# An antibody meets an acidic strand

A glycine, with no side chain to shield its backbone, sits in an exposed strand of UPF0473 protein LAF_0524 from Limosilactobacillus fermentum. An acidic stretch leads into that strand, and a helix lies alongside it. Here an antibody Fv is varied against this site. Every structure and outcome below is a model's prediction rather than an experimental result.

Target: MSEQTPRDDGEIFTLVDEAGNEELYKEAMRFQSPETGKWYICLYPLDEENDEEVGIQAFAFEEPTSEEDELELLPIENDAEWEMVQEVLNTFIDDDGNFNA

Starting Fv: VH: EVQLVESGGGLVQPGGSLRLSCAASGFVFKRRLMNWVRQAPGKGLEWVGEIDSKSNGGTTHYAESVKGRFTISRDDSKNSLYLQMNSLKTEDTAVYYCARGKSKNYIWIPKEGAYYPWGQGTTVTVSS VL: DIVMTQTPLSLSVTPGQPASISCKSSQSLVYNKKNTKLNWVLQKPGQSPQRLIYEASKRDSGVPDRFSGSGSGTDFTLKISRVEAEDVGVYYCMQDYSYWTFGQGTKLEIK

Folding the sequences together gives this model.
């Protein structure tokens, strides 16, 4: 029996903006690509959670070697990789733009 | 609610300068790409240019008709977008609108009922 | 630049009758095999432009269901199933695949 994929509360991340301010982001989802073997995470700004639309940022990451290690978020610089992440994210968004659990 | 209010239009002579402003509210302005669009009297809509969020490099792009004469800037602390117009020509006479856009480096997920208003516009008249 | 071509440029319609506006782009507006970057914008007399349709076929909030968009690739159509007096104005197709470009506009009038 596999564990359920959707979670009640996504993990909260702190990112630093261009002015050096810390901003809270919430995990929308994470997944592993069977084609690349890499892990990806999709985040959105927590202060836009209830807005009429939200912009999703996506990153690659490597699994931490221990539970205390922070995830190291890496940019996605390959266009094909970016397109794949968008395609995966789109399978979890219904026609009204809501995430399906 | 999303609101955009343009200001700063007026009468100016050819060769003159003018600075337009767009005050934004009801959304997180610093994260959005913003556009300027104009409409000459009796004519259609014409895109003028864009500026992306600073987190996305703050890059600007312009229509060929205004390149080198117009400069778009933003002040995220004031939720304000600006259009500096230099070396104005009579063909720059138009109503100028600002409009919210979407950065290409994001995956945009609209929730049901997304709303994309344009402002009321501000009129620029370039005449002797 | 992506060129947007609208037809007709003017349309006169009896109230209650359908209307149809065509828009062609100089290149495909399909992004990432899924998203079609085609919008329809209405400017009513004396008003600012307002978006009606995004993603070729999706209605914005508050847009009546008598408006429908269709098409993919380079050929797009806006249909109004029953024209009402409040529908008068100029309709523009607009692409946001790249830097925005607009069609010439189609003026809709009631006859």
């Amino acid at each position: 029996m596999s564990e359920q994929t959707p979670r009640d509360d996504g993990e909260i991340f702190t990112l630093v903006d261009e002015a050096g301010n810390e901003e809270l982001y919430k995990e929308a989802m994470r997944f592993q690509s069977p084609e690349t073997g890499k892990w990806y995470i999709c985040l959105y700004p927590l202060d836009e959670e209830n807005d009429e639309e939200v912009g999703i940022q996506a990153f690659a990451f490597e699994e931490p070697t221990s539970e205390e290690d922070e995830l190291e978020l890496l940019p996605i610089e390959n266009d094909a990789e970016w397109e794949m992440v968008q395609e995966v994210l789109n399978t979890f968004i219904d026609d009204d733009g809501n995430f399906n659990a | 609610e999303v609101q955009l209010v343009e200001s700063g239009g007026g009468l100016v002579q050819p060769g003159g300068s003018l600075r337009l402003s767009c005050a934004a509210s009801g959304f997180v302005f610093k994260r959005r790409l913003m556009n300027w669009v104009r409409q000459a009297p009796g004519k259609g809509l014409e895109w003028v240019g864009e500026i992306d969020s600073k987190s996305n490099g703050g890059t600007t792009h312009y229509a060929e008709s205004v390149k080198g004469r117009f400069t778009i800037s933003r002040d995220d602390s004031k939720n304000s977008l600006y259009l500096q117009m230099n070396s104005l020509k009579t063909e720059d006479t138009a109503v100028y609108y600002c409009a919210r856009g979407k950065s290409k480096n994001y995956i945009w997920i609209p929730k049901e009922g997304a709303y994309y208003p344009w402002g009321q516009g501000t009129t620029v008249t370039v005449s002797s | 630049d992506i060129v947007m071509t609208q037809t007709p440029l003017s349309l006169s319609v009896t109230p209650g009758q359908p209307a149809s506006i065509s828009c062609k782009s100089s290149q495909s507006l399909v992004y990432n095999k899924k998203n079609t970057k085609l919008n329809w914008v209405l400017q009513k007399p004396g008003q600012s432009p307002q978006r009606l349709i995004y993603e070729a076929s999706k209605r914005d909030s508050g847009v009546p269901d008598r408006f429908s968009g269709s098409g993919s690739g380079t050929d797009f159509t806006l249909k109004i199933s029953r024209v009402e007096a409040e529908d008068v104005g100029v309709y523009y197709c607009m692409q946001d695949y790249s830097y925005w470009t607009f069609g010439q506009g189609t003026k809709l009038e009631i006859k």

Binder residues are marked VH or VL, and unmarked residues belong to the target. Numbering runs sequentially along each chain.

## CDR-H3 and the acidic stretch

Trial 1 applies VH R32Y+W108S+E112D to the starting design, the current lead. VH R32 forms a salt bridge with E53, VH W108 covers E53, V54 and G55, and VH E112 bonds backbone to backbone with the like-charged D96. With these swaps installed, the binder is predicted to be far inferior. It has no reliable pose, plausibly because a charge pair and a broad aromatic surface disappear together.

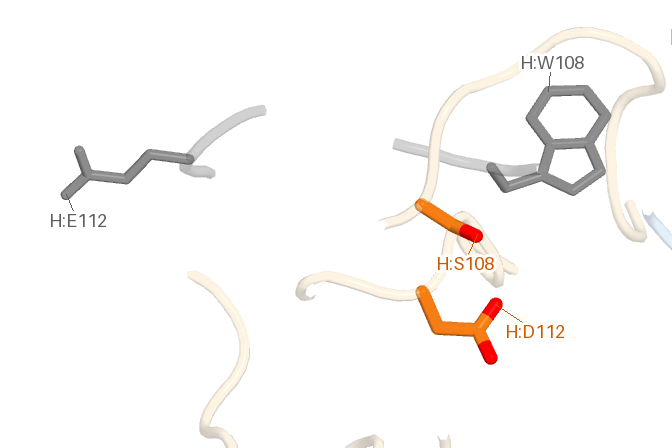
VH W108S and E112D, with the old binder laid onto the new pose, old side chains gray, new ones orange, and no target residue (otherwise blue) near enough to draw. Throughout, dashed lines are the polar contacts of just the one model drawn; the text counts only contacts that most of the models share.

Trial 2 is VH N105G+Y106R+E112D. VH N105 grazes W82, VH Y106 rests on G55 and Q57, and VH E112 pairs with D96. Predicted affinity is far lower than the current lead's. The placement is too uncertain to blame any one swap.

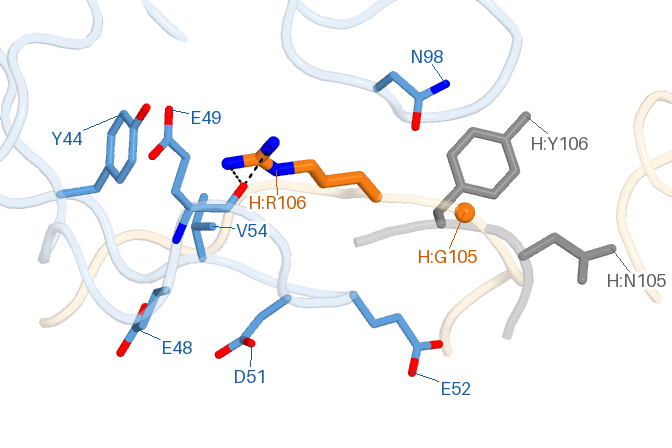
VH Y106R and N105G, with the old binder laid onto the new pose, near target Y44, E48, E49, D51, E52, V54 and N98.

Trial 3 is VH V28I+K30S+Y115R+Y116F. VH V28 touches E48, VH K30 bridges to D17 and E23, VH Y115 skims E52, and VH Y116 hydrogen-bonds to E53. The predicted verdict is a large loss. No dependable pose emerges, though removing the lysine's charge and the hydroxyl of VH Y116 may leave target acids without partners.

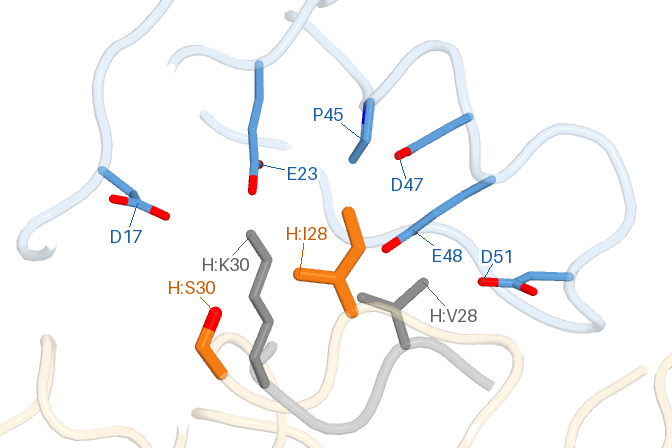
VH V28I and K30S with target D17, E23, P45, D47, E48 and D51.

## The strand and its neighbouring helix

Trial 4 combines VH Y106W+E112A with VL N32S. The old residues meet G55 and Q57, D96, and Q86, respectively. With these installed, the binder is predicted to be far superior, and it becomes the current lead.

VH W106 keeps the tyrosine's partners and adds Y25, P45 and I56, its larger ring apparently using the room left by G55. VH A112 retains the backbone bond to D96 without the repelling charge, while VL S32 makes no steady contact. Both broader packing and charge relief could help, but the trial cannot separate them.

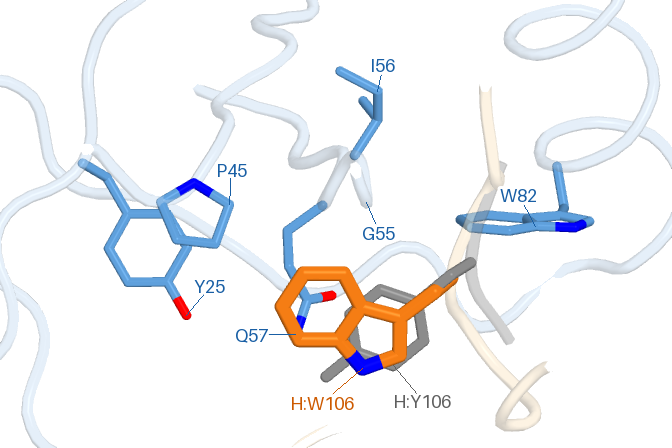
VH Y106W with target Y25, P45, G55, I56, Q57 and W82.

Trial 5 is VH S55A+I109V+A114V. VH S55 grazes E18, VH I109 bonds to the V54 backbone and leans on I93 and G97, and VH A114 touches E52. Computed affinity is far below the current lead's. VH V109 keeps its backbone bond but shifts toward I56 and F99, VH V114 only skims E52, and VH R100 loses a salt bridge to E53. The loop may be sitting less well against the acidic stretch.

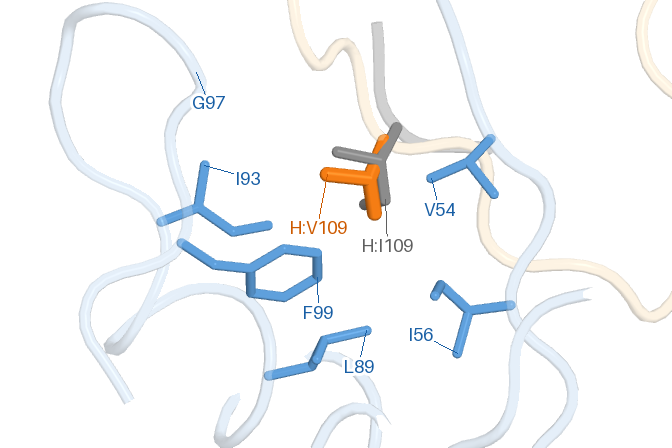
VH I109V with target V54, I56, L89, I93, G97 and F99.

Trial 6 is VH N105G+W106E+I107F+Y116F. VH N105 brushes Q57 and W82, VH W106 covers the patch around G55, and VH Y116 bonds to E53. VH I107 pairs with the I56 backbone and nestles against W82, Q86 and L89. The predicted verdict is a loss. VH F107 spreads along the helix, but VH E106 misses Y25 and P45, and VH F116 lets go of E53. Adding an acid beside this acidic target probably hurts too.

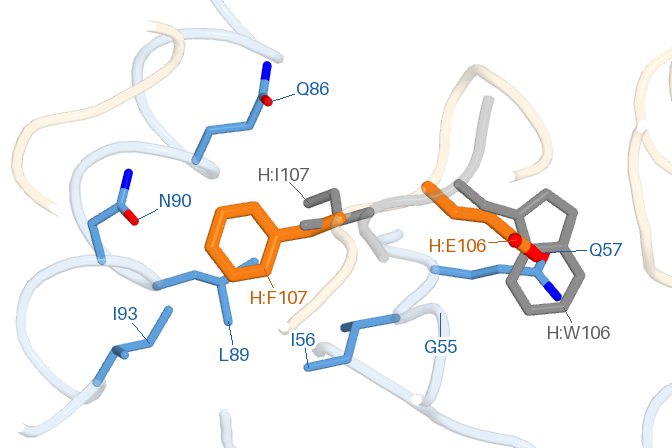
VH I107F and W106E with target G55, I56, Q57, Q86, L89, N90 and I93.

Trial 7, VH V28T+S55A+W106R, changes residues that touch E48, graze E18 and cover the G55 patch, respectively. The binder is predicted to be about equivalent, so the current lead stays. VH R106 hydrogen-bonds to Y25, Q57 and the G55 backbone, and VH T28 bonds to D51. These polar contacts may offset the lost ring.

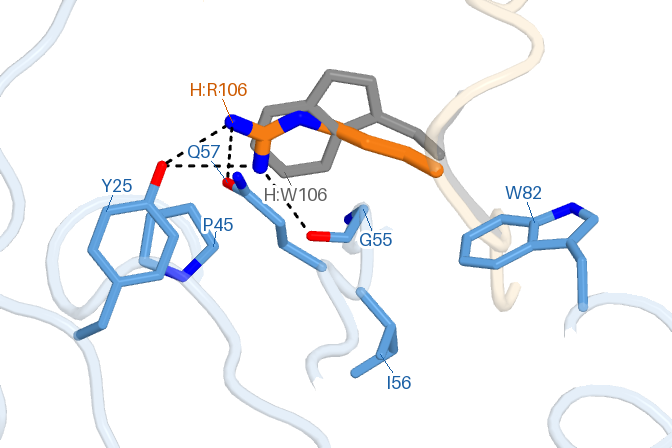
VH W106R with target Y25, P45, G55, I56, Q57 and W82.

Trial 8 joins VH K30R+I109V to VL K34R+Y97L. VH K30 bridges to E23, VH I109 meets V54, I93 and G97, and neither VL residue has a steady partner. Predicted affinity is about the same, and nothing carries forward. VH R30 adds a salt bridge to D47, while VH V109 reproduces the isoleucine's contacts. These conservative swaps seem to preserve the existing chemistry.

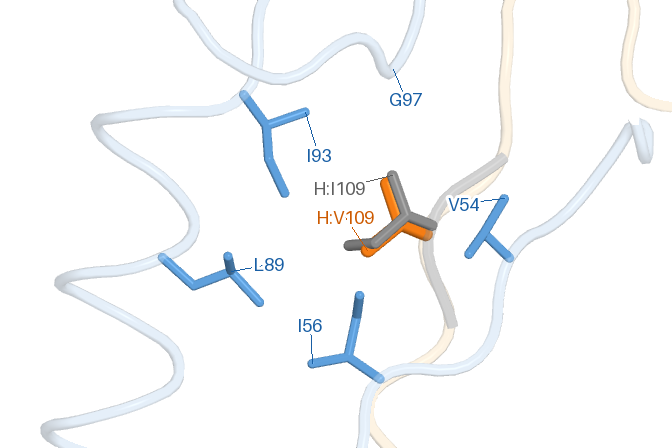
VH I109V with target V54, I56, L89, I93 and G97.

Trial 9 joins VH I107W+W108T to VL N35Q. VH I107 sits between I56 and the helix, VH W108 lies along E53 to G55, and VL N35 brushes Q86. The computed verdict is a large loss. VH W107 reaches more of the helix and VL Q35 bonds to Q86, yet VH T108 hardly meets the strand and VH W106 loses Y25. Extra helix contact apparently cannot replace cover over the strand.

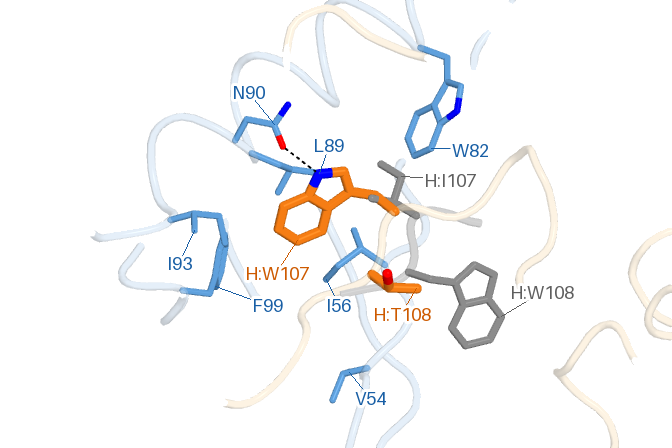
VH I107W and W108T with target V54, I56, W82, L89, N90, I93 and F99.

## CDR-H1 and the flanks of CDR-H3

Trial 10 is VH V28T+I109V+A114V+Y115K. VH V28 touches E48, VH I109 meets V54, I93 and G97, and VH A114 rests on E52, which VH Y115 only grazes. With these installed, the binder is predicted to be superior and becomes the current lead.

VH T28 hydrogen-bonds to D51, VH V109 turns toward I56 and F99, and VH V114 meets E52 and E53. VH K115 merely skims E52 but brings a complementary charge. Both new valines also appear in the unfavorable trial 5, so the threonine or lysine seems the likelier help, though neither is isolated.

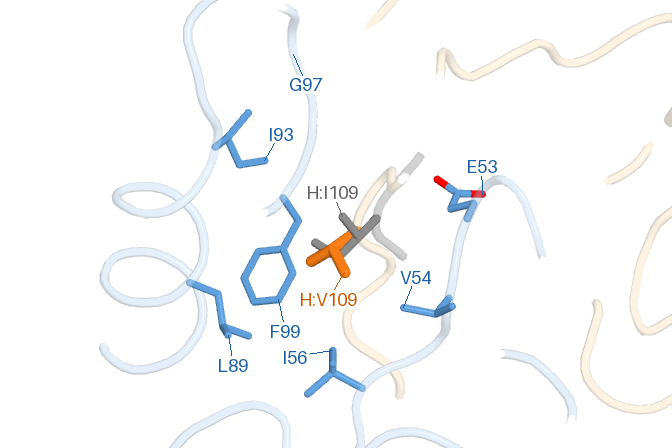
VH I109V with target E53, V54, I56, L89, I93, G97 and F99.

Trial 11 is VH T28N+N56R+W106K+Y116R. VH T28 engages E48 and D51, VH N56 has no steady partner, VH W106 covers the G55 patch, and VH Y116 bonds to E53. Modelled affinity falls far below the current lead's, with no trustworthy pose. Added positive charge seems insufficient when several well-fitted side chains go at once.

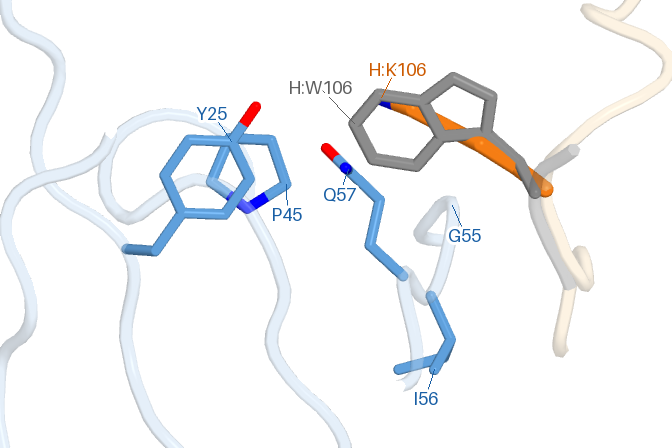
VH W106K with target Y25, P45, G55, I56 and Q57.

## Around the rim

Trial 12 combines VH D52E with VL D60V+Y99P, at positions without steady target contact. The predicted verdict is a gain, making this the current lead. The new residues also lack steady partners, and VH V114 loses its touch on E53. The contacts do not explain the improvement.

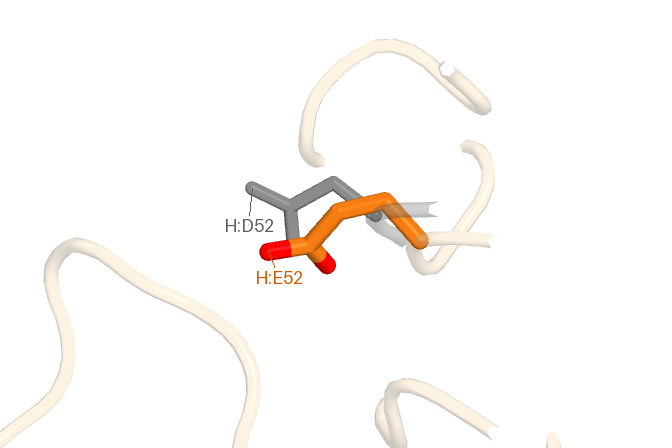
VH D52E, with no target residue near enough to draw.

Trial 13 combines VH K111Y+A112N+Y116R with VL K33N. VH K111 bonds to the backbones of E49, D51 and E52, VH A112 to D96, and VH Y116 to E53, while VL K33 touches E87. The binder is predicted to be about equivalent, and the current lead stays.

VH Y111 reaches R7, Y44 and F99, VH N112 bonds along E49 to E52, VH R116 bridges to E53, and VL N33 meets Q86. Losing the D96 bond and a salt bridge from VH K102 to E53 may cancel these additions.

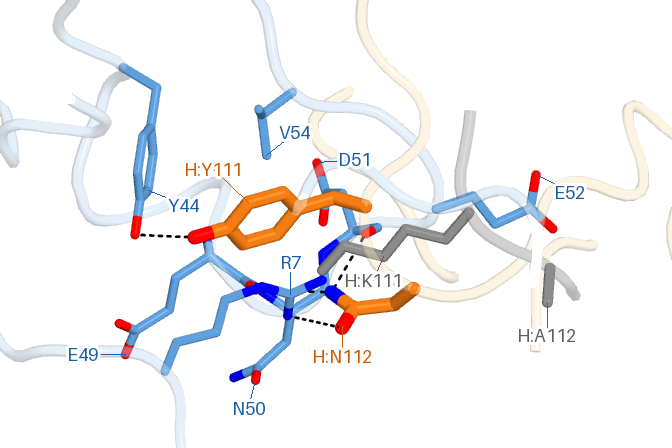
VH K111Y and A112N with target R7, Y44, E49, N50, D51, E52 and V54.

Trial 14 combines VH R32N+S55N with VL K34Y. The old residues bridge to E53, graze E18 and touch N90, respectively. Predicted affinity is lower than the current lead's. Neither asparagine holds a steady contact, while VL Y34 rests on E87 and N90. The missing salt bridge is a plausible cause.

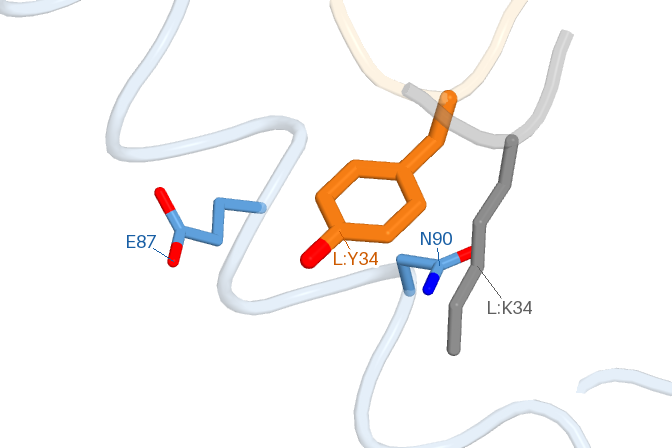
VL K34Y with target E87 and N90.

## What this target wants

The best design comes from trial 12 and is predicted to bind far better than the start, in a confidently modelled pose. It carries VH V28T+D52E+Y106W+I109V+E112A+A114V+Y115K and VL N32S+D60V+Y99P.

Final Fv: VH: EVQLVESGGGLVQPGGSLRLSCAASGFTFKRRLMNWVRQAPGKGLEWVGEIESKSNGGTTHYAESVKGRFTISRDDSKNSLYLQMNSLKTEDTAVYYCARGKSKNWIWVPKAGVKYPWGQGTTVTVSS VL: DIVMTQTPLSLSVTPGQPASISCKSSQSLVYSKKNTKLNWVLQKPGQSPQRLIYEASKRVSGVPDRFSGSGSGTDFTLKISRVEAEDVGVYYCMQDYSPWTFGQGTKLEIK

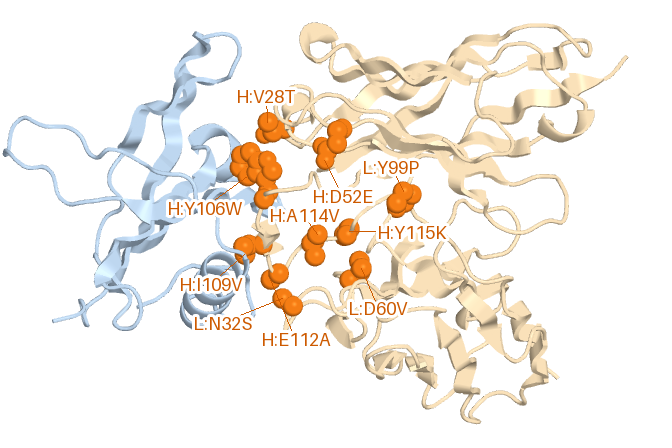
The final complex, with the target pale blue, the binder pale orange and side chains that differ from the start as orange spheres.

The predictions favor a CDR-H3 that pairs with the target's backbone, joining VH 107, 109 and 111 to I56, V54 and E52. Tryptophans at VH 106 and 108 cover the strand, although arginine at VH 106 is tolerated in one combination. Isoleucine at VH 107 and isoleucine or valine at VH 109 suit the hydrophobic side of the helix.

Around that core, they favor positive side chains at VH 30, 31, 32, 100 and 102 facing the acids, threonine at VH 28 for D51, a hydrogen-bond donor at VH 116 for E53, and an uncharged VH 112 beside D96. They argue against a small residue at VH 108, acids at VH 106 or 112, phenylalanine at VH 116, and giving up VH R32. Since every swap is tested alongside others, these preferences remain inferences.